The starting design was a 93-residue minibinder modelled with its β-sheet against a HicB family antitoxin from a type II toxin-antitoxin system of Thalassobaculaceae.

Target sequence: MRYYVGVIHKNEGSEYGISFPDFPGCVSAGASVEELKAGAEEALAGHLRILMEDGEEIPQPSTVEEIMGNPDFADGMPVLIPVAEVVDKTVRVNITLKQSDLSVIDRNAAMLGVSRSAYIARSTAGFPPRNVTSVSDAAGSFRSSKAGRKAS

Starting binder sequence: SSEEIVELARRLLESRGLVLRHIGYSGNEIGIAFFSPRREEILNAQIRRKAPGKWKLIVASREEILRTVDFEAENVEEALRKAIDIISEELSR

Predicted complex (target, then binder):
């Protein structure tokens, strides 16, 4: 679990805004602090996913002290906003598999509508829980890209 | 300046019936949270310079990405104008 500092400001009226100093293009707003925090978590997660898909570098989190030392943010309220570890860089690897195992992987990937690489990564997350033997074990979620670590 | 960008964004959004709620700006990125009366919700836009003259706009609701567009603009003011035109078009559907 990684945390980034969000800086909350109270906007005109009773609306709240949040900025992420580590991500100038990532902001959110809400009518209550509860709504704001939920929206901020979703905005941050989406922002990082897009940066990863584009092959952009993800900055390390700045500290609260660093951020609140900046006059642009000093009048706000800092909060720690979590982002799931699923936001990660894709790396290219070479592996060797039995032909029969690869056929099963490719069939399952096709059934779920994901790439070979996405299926392999998903299956690893299910280990060490043993044995997936039923259709009910088919997960439908997509993971990040596979072929190039960086497209551009 | 950042104050000029904020004021421009406010005026452009208002001319389209949208209400600025929060904005973040650095020289290469603009983040906008705004309210759409028609959708009765707050939406987020990210405008990011990828390279000289090359920009990306992402428009999202809380639950999903609504639009992703690569576009050309010579500077941040032109990028903002084009981005808000695209946002307005998307929200008119």
């Amino acid at each position: 679990m990684r945390y980034y500092v969000g800086v909350i400001h109270k906007n005109e009226g009773s609306e709240y805004g949040i900025s992420f100093p580590d991500f100038p293009g990532c902001v959110s707003a809400g009518a209550s602090v509860e709504e704001l925090k939920a929206g901020a978590e979703e905005a941050l997660a989406g922002h990082l996913r897009i940066l990863m898909e584009d092959g952009e570098e993800i900055p390390q989190p700045s500290t609260v002290e660093e951020i609140m030392g900046n006059p642009d943010f000093a009048d706000g309220m800092p909060v720690l906003i979590p982002v799931a570890e699923v936001v990660d860089k894709t790396v290219r690897v070479n592996i060797t598999l039995k032909q029969s195992d690869l056929s099963v992987i490719d069939r399952n990937a096709a059934m779920l509508g994901v790439s070979r690489s996405a299926y392999i990564a998903r299956s690893t997350a299910g280990f060490p829980p043993r044995n997936v033997t039923s259709v009910s074990d088919a997960a439908g979620s997509f993971r990040s890209s596979k072929a190039g670590r960086k497209a551009s | 300046s950042s104050e000029e960008i904020v004021e421009l964004a406010r005026r452009l959004l208002e001319s389209r019936g949208l209400v600025l709620r929060h904005i973040g700006y650095s020289g290469n990125e603009i983040g906008i949270a705004f309210f759409s009366p028609r959708r009765e919700e707050i939406l987020n836009a990210q405008i990011r310079r990828k390279a000289p003259g090359k920009w990306k706009l992402i428009v999202a609701s809380r639950e999903e990405i609504l639009r992703t567009v690569d576009f050309e603009a010579e500077n941040v003011e032109e990028a903002l104008r084009k981005a808000i035109d695209i946002i307005s078009e998307e929200l008119s559907r």

All structures and binding effects described here were computed, not measured.

On the binder's first strand, R21 paired with target E15, while H22 lay against target G17, I18 and V27 and hydrogen-bonded to target S19. Binder S26 and E29 met the target loop around P24, and binder A33 and I42 covered target S28 and A29. Along the target helix, binder I58 and I65 rested on I50, while binder R48, K56 and R62 formed salt bridges with acidic residues in or just beyond that helix. Each mutant was compared with the reference, the best design up to that point.

I30D/G31M changed two second-strand residues that only grazed the target near G25. In terms of binding, it presumably made the binder far inferior to the reference. No reliable pose emerged. A new charge and added bulk may have disturbed the strand or its close approach to the target loop.

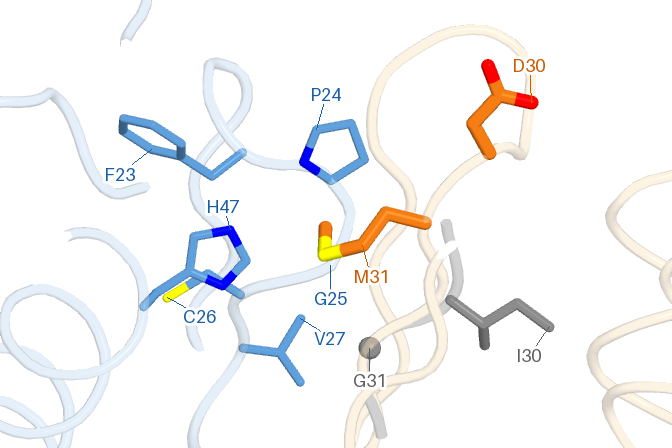
I30D/G31M is overlaid on the reference pose near target P24, G25 and V27, with old side chains gray, new ones orange and target residues blue. Only one of the repeated predictions is pictured each time, with dashes for its possible hydrogen bonds; the description keeps to bonds found in a majority of the models.

H22D/Q46K replaced the histidine bonded to target S19 and the third-strand glutamine bonded to target H47. With these changes, predicted binding weakened sharply. The binder could not be placed with confidence, perhaps because aspartate lacks a ring to lay over the target strands, although the lysine may have contributed.

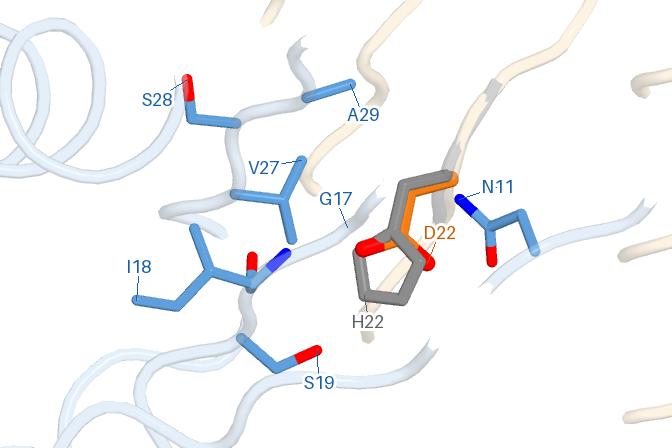
H22D is overlaid on the reference pose beside target G17, I18, S19 and V27.

Y25I/I58E altered a first-strand tyrosine that brushed target P24 and the fourth-strand isoleucine on target I50. In the model, it seemed to hurt binding badly. The pose shifted, binder I25 made no lasting contact, and binder E58 stayed against target I50, probably a poor partner for a carboxylate.

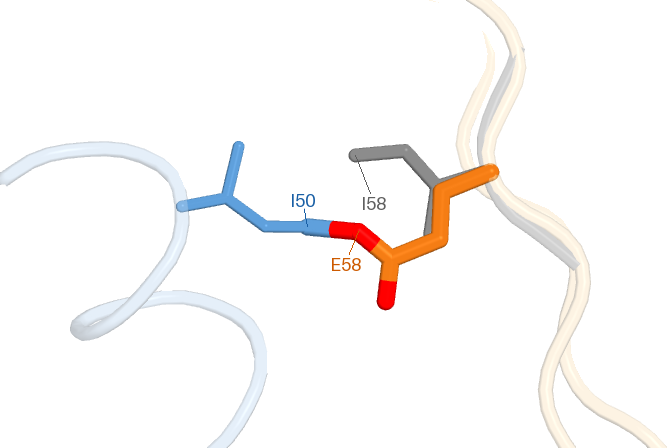
I58E is shown beside target I50, with the old binder laid onto the new pose.

N44D/K56R changed a third-strand asparagine lightly touching target V27 and S28, and the fourth-strand lysine paired with target D54. Binding-wise, this mutant was predicted to be severely impaired. It docked differently, with binder D44 hydrogen-bonded to target G25 and H47, and binder R56 paired with target D72. These polar contacts apparently could not replace the original arrangement.

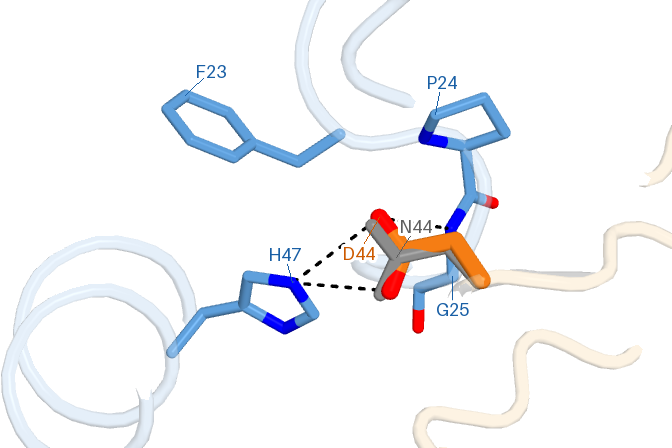
N44D is shown near target F23, P24, G25 and H47, with the old binder laid onto the new pose.

R48M/R62Q removed two arginines, one on the third strand bridging to target D54 and E56, the other in a loop bridging to target E42. It was expected to bind far less well than the reference. No dependable pose was found. Neutral side chains cannot keep those bridges, though the two losses could not be separated here.

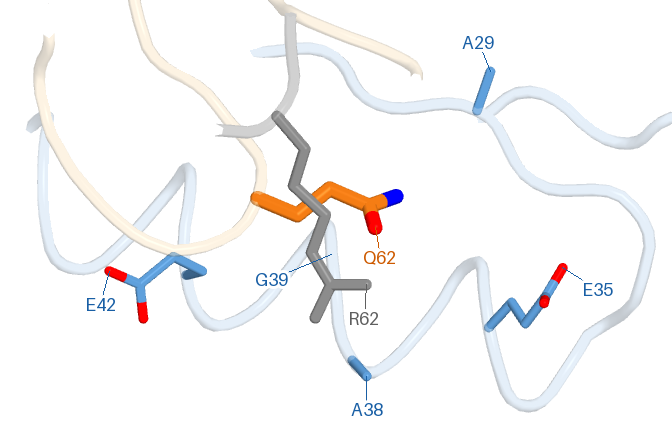
R62Q is shown near target E35, A38, G39 and E42.

Q46S/R62G shortened the glutamine bonded to target H47 and removed the side chain paired with target E42. With these changes, predicted binding improved, and the mutant became the reference. Both new residues barely reached the target, but the pose shifted, bringing binder A33 onto target V27 and binder E63 onto target E42 and A45. Smaller residues may have let the binder settle more favorably. Since R62 was dispensable here, R48M became the likelier cause of the preceding loss.

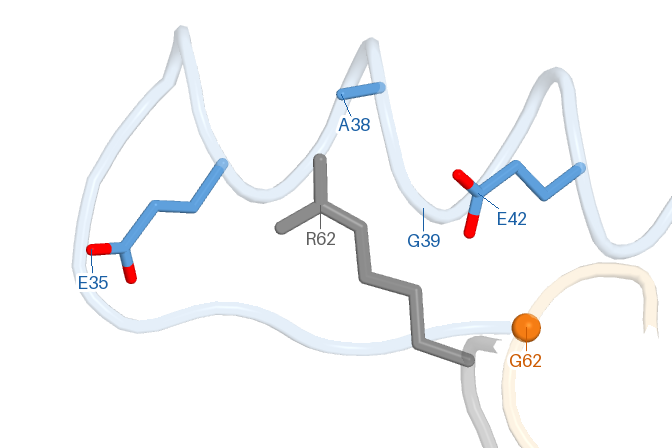
R62G is shown near target E35, A38, G39 and E42.

S26A/N44L changed the serine on target P24 and the asparagine skirting target V27, S28 and A43. It appeared to hurt modelled binding greatly. Binder A26 kept target P24 and binder L44 met target A43, but the pose moved, costing contacts with target G25 and V27 and a salt bridge from binder E63 to target R49. Those losses plausibly outweighed the added hydrophobic contact.

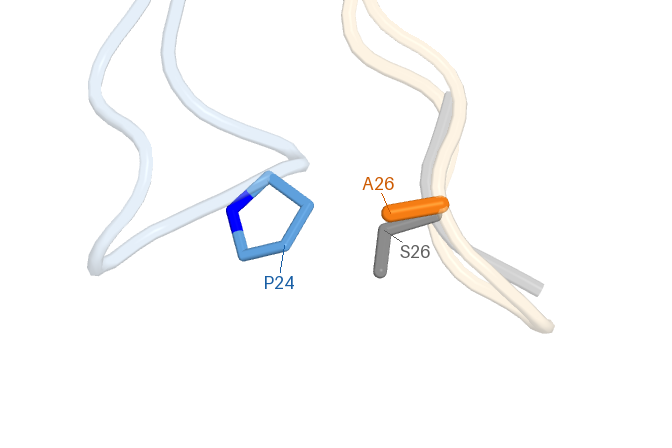
S26A is shown beside target P24, with the old binder laid onto the new pose.

H22F/G24H replaced the histidine bonded to target S19 and a first-strand glycine just reaching target P24 and V27. Predicted binding was essentially unchanged, and the reference was retained. Binder F22 covered the same patch plus target H9, without the hydrogen bond, while binder H24 reached target S19, P24 and F73. These gains may have been offset by the missing bond and by contacts lost elsewhere with target G25 and V27.

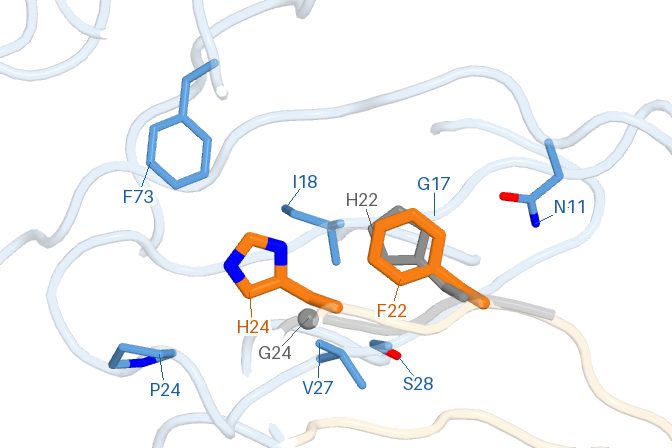
H22F/G24H is shown among target G17, I18, P24, V27 and F73.

R48N/K50S neutralized the arginine now paired with target E56 and a nearby lysine at the fringe of target D54 and E56. The mutant was computed to be a much poorer binder than the reference. The pose shifted and neither new residue held a contact, suggesting that this acidic patch called for length and positive charge.

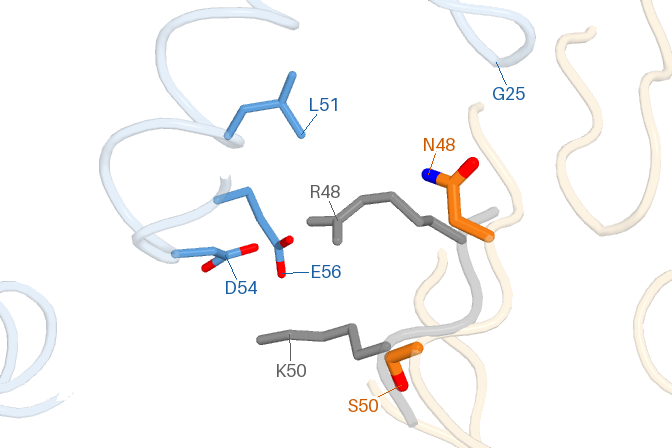
R48N/K50S is shown near target L51, D54 and E56.

L20Q/R48W changed a first-strand leucine with no stable target contact and the arginine paired with target E56. With this pair, predicted binding weakened. Binder Q20 stayed off the target, while binder W48 lay on target L51. Contacts formed elsewhere with target A29 and G25, but the salt bridge to target R49 broke. Hydrophobic packing perhaps repaid only part of the lost charge pairing.

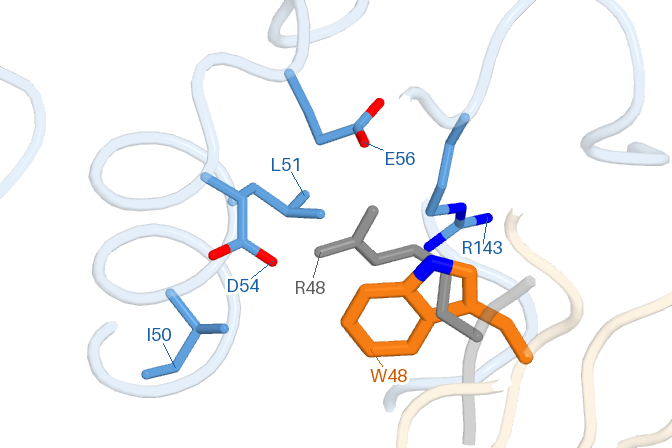
R48W is shown near target I50, L51, D54 and E56.

E29I/G62K replaced the second-strand glutamate bonded to the backbone of target G25 and the loop glycine grazing target E42 and A43. By computation, it seemed very harmful to binding. No trustworthy pose resulted. Isoleucine's side chain cannot hydrogen-bond, and lysine may have crowded the loop, so either could have been responsible.

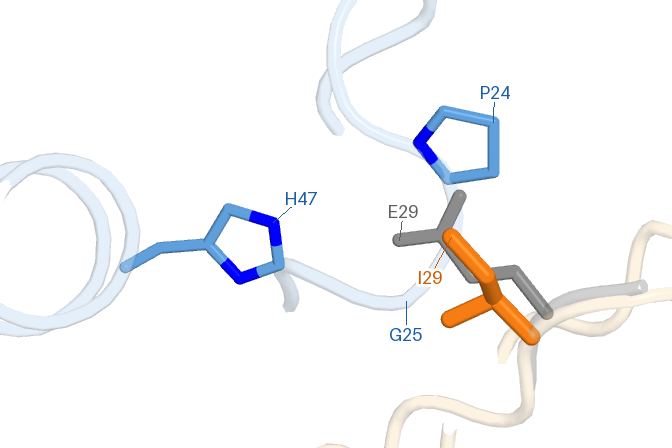
E29I is shown near target P24, G25 and H47.

R21M/A33R changed the arginine paired with target E15 and the second-strand alanine against target V27 and S28. Binding-wise, the mutant was modelled as heavily impaired. Its placement was uncertain, plausibly because it both lost a salt bridge and forced a long, charged side chain into a snug site.

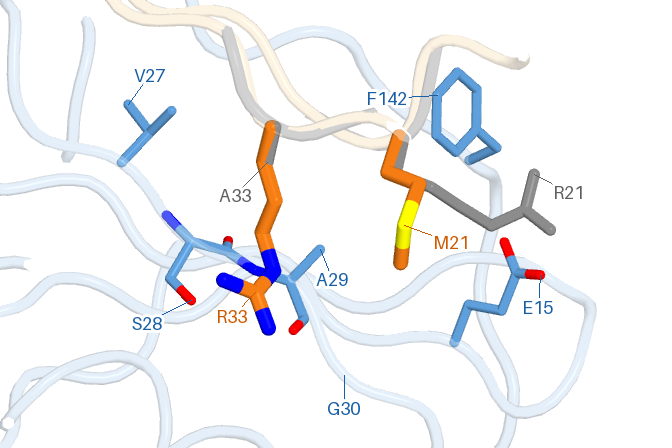
R21M/A33R is overlaid on the reference pose near target E15, V27, S28 and A29.

R21E/G24Y reversed the charge facing target E15 and enlarged the glycine near target P24 and V27. It was predicted to leave the binder far inferior to the reference. No pose could be assigned confidently. Repulsion from target E15 was a likely cause, although tyrosine may also have been too large where histidine had fitted.

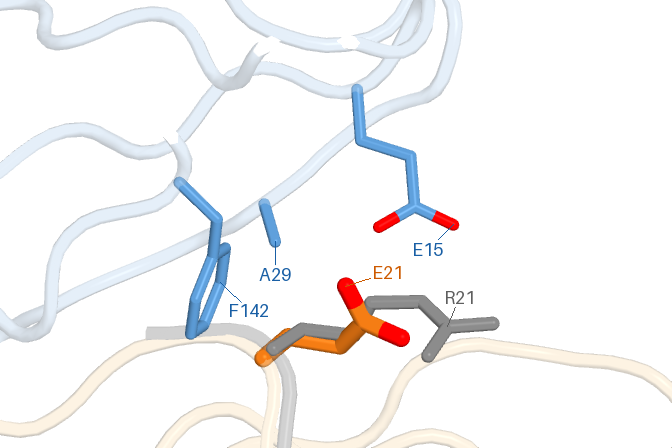
R21E is overlaid on the reference pose near target E15 and A29.

E29L/I65V changed the glutamate on target P24 and G25 and trimmed the fifth-strand isoleucine on target I50. With these changes, computed binding fell steeply. Both residues kept their packing partners, but the hydrogen bond to target G25 disappeared. That loss or thinner coverage of target I50 may have mattered, though the contacts hardly explained so large an effect.

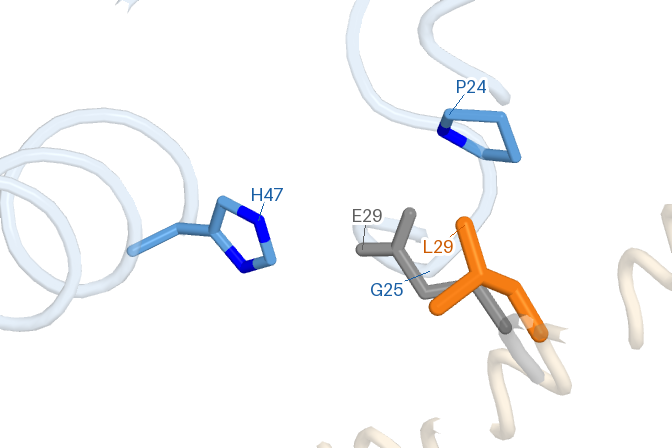
E29L is shown near target P24, G25 and H47.

R21Y/R48K replaced the arginines paired with target E15 and E56. In the prediction, it seemed to damage binding severely. No convincing pose remained. Because lysine preserved the charge at binder position 48, suspicion fell more on losing R21, though lysine's shorter reach could also have counted.

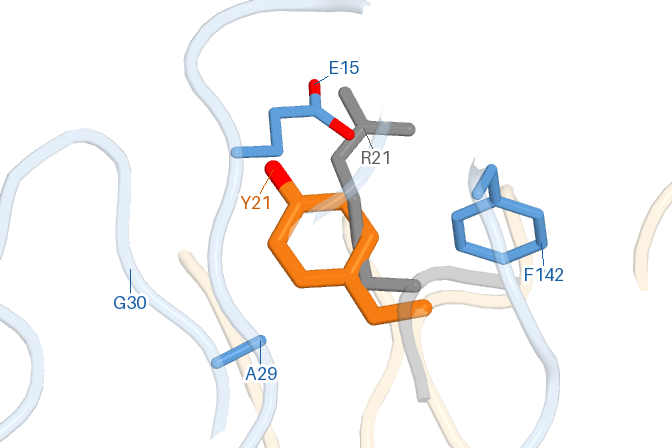
R21Y is overlaid on the reference pose near target E15, A29 and G30.

V6W/R48Y changed a first-helix valine without lasting target contact and the arginine paired with target E56. The mutant's predicted binding was impaired. Binder W6 remained unengaged, while in a shifted pose binder Y48 hydrogen-bonded to target H47 and binder S46 to target G25. The salt bridges to target E56 and R49 were lost, so an aromatic ring again seemed only a partial substitute.

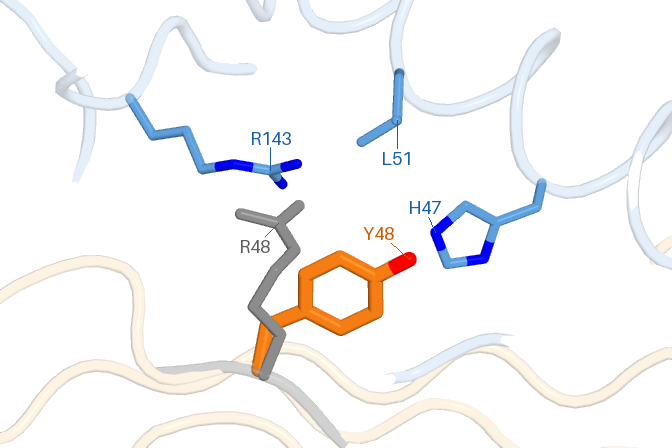
R48Y is shown near target H47 and L51, with the old binder laid onto the new pose.

G24H/E63S changed the glycine near target P24 and V27, and the loop glutamate that lay on target E42 and A45 and paired with target R49. It was predicted to make the binder superior to the reference, and was kept. The pose shifted, with binder H24 against target P24, D72 and F73. Binder S63 gave up the salt bridge but retained contact with target E42 and a backbone hydrogen bond to target R49. Binder S46 settled on target G25, while binder A33 left target V27. Histidine probably filled space left by glycine, and serine may have eased repulsion from target E42, but neither change was tested alone.

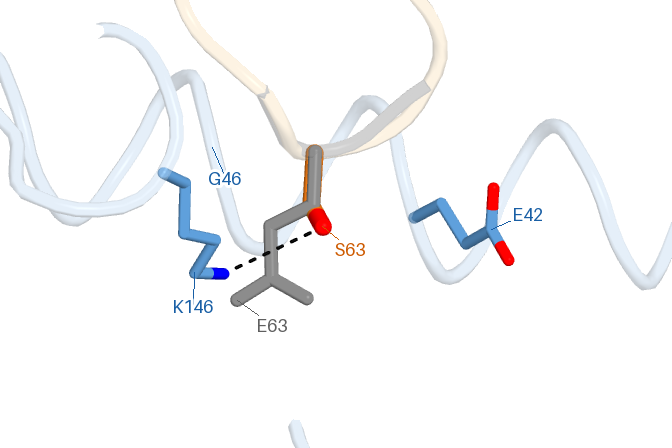
E63S is shown near target E42 and G46, with the old binder laid onto the new pose.

The best design overall carried G24H/Q46S/R62G/E63S. It was predicted to bind far better than the starting design, through a confidently modelled interface.

Final binder sequence: SSEEIVELARRLLESRGLVLRHIHYSGNEIGIAFFSPRREEILNASIRRKAPGKWKLIVASGSEILRTVDFEAENVEEALRKAIDIISEELSR

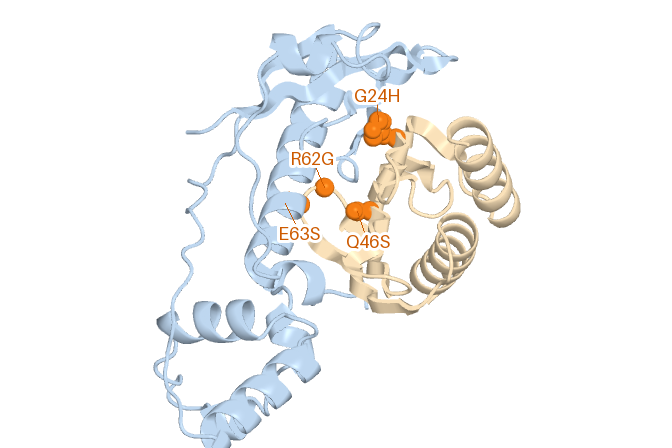
The final complex is shown with the target pale blue, the binder pale orange and the side chains that differ from the start as orange spheres.

Taken together, the predictions favored a sheet offering positive charge to the target's acidic residues: binder R21 to target E15, R48 to target E56 and K56 to target D54. They also favored nonpolar packing, with binder I58 and I65 on target I50, I42 on target A29 and a small A33 on target S28. Rings suited binder positions 22 and 24, with histidine at both in the best design, while small residues suited positions 46, 62 and 63. Binder S26 and E29 were best left polar beside target P24, although E29 no longer showed its hydrogen bond in the final pose. Because changes came in pairs, these assignments remained inferences. The predictions argued against replacing binder R21 or R48, making position 29 hydrophobic, crowding position 33, or setting a carboxylate against target I50 or the strand around target I18.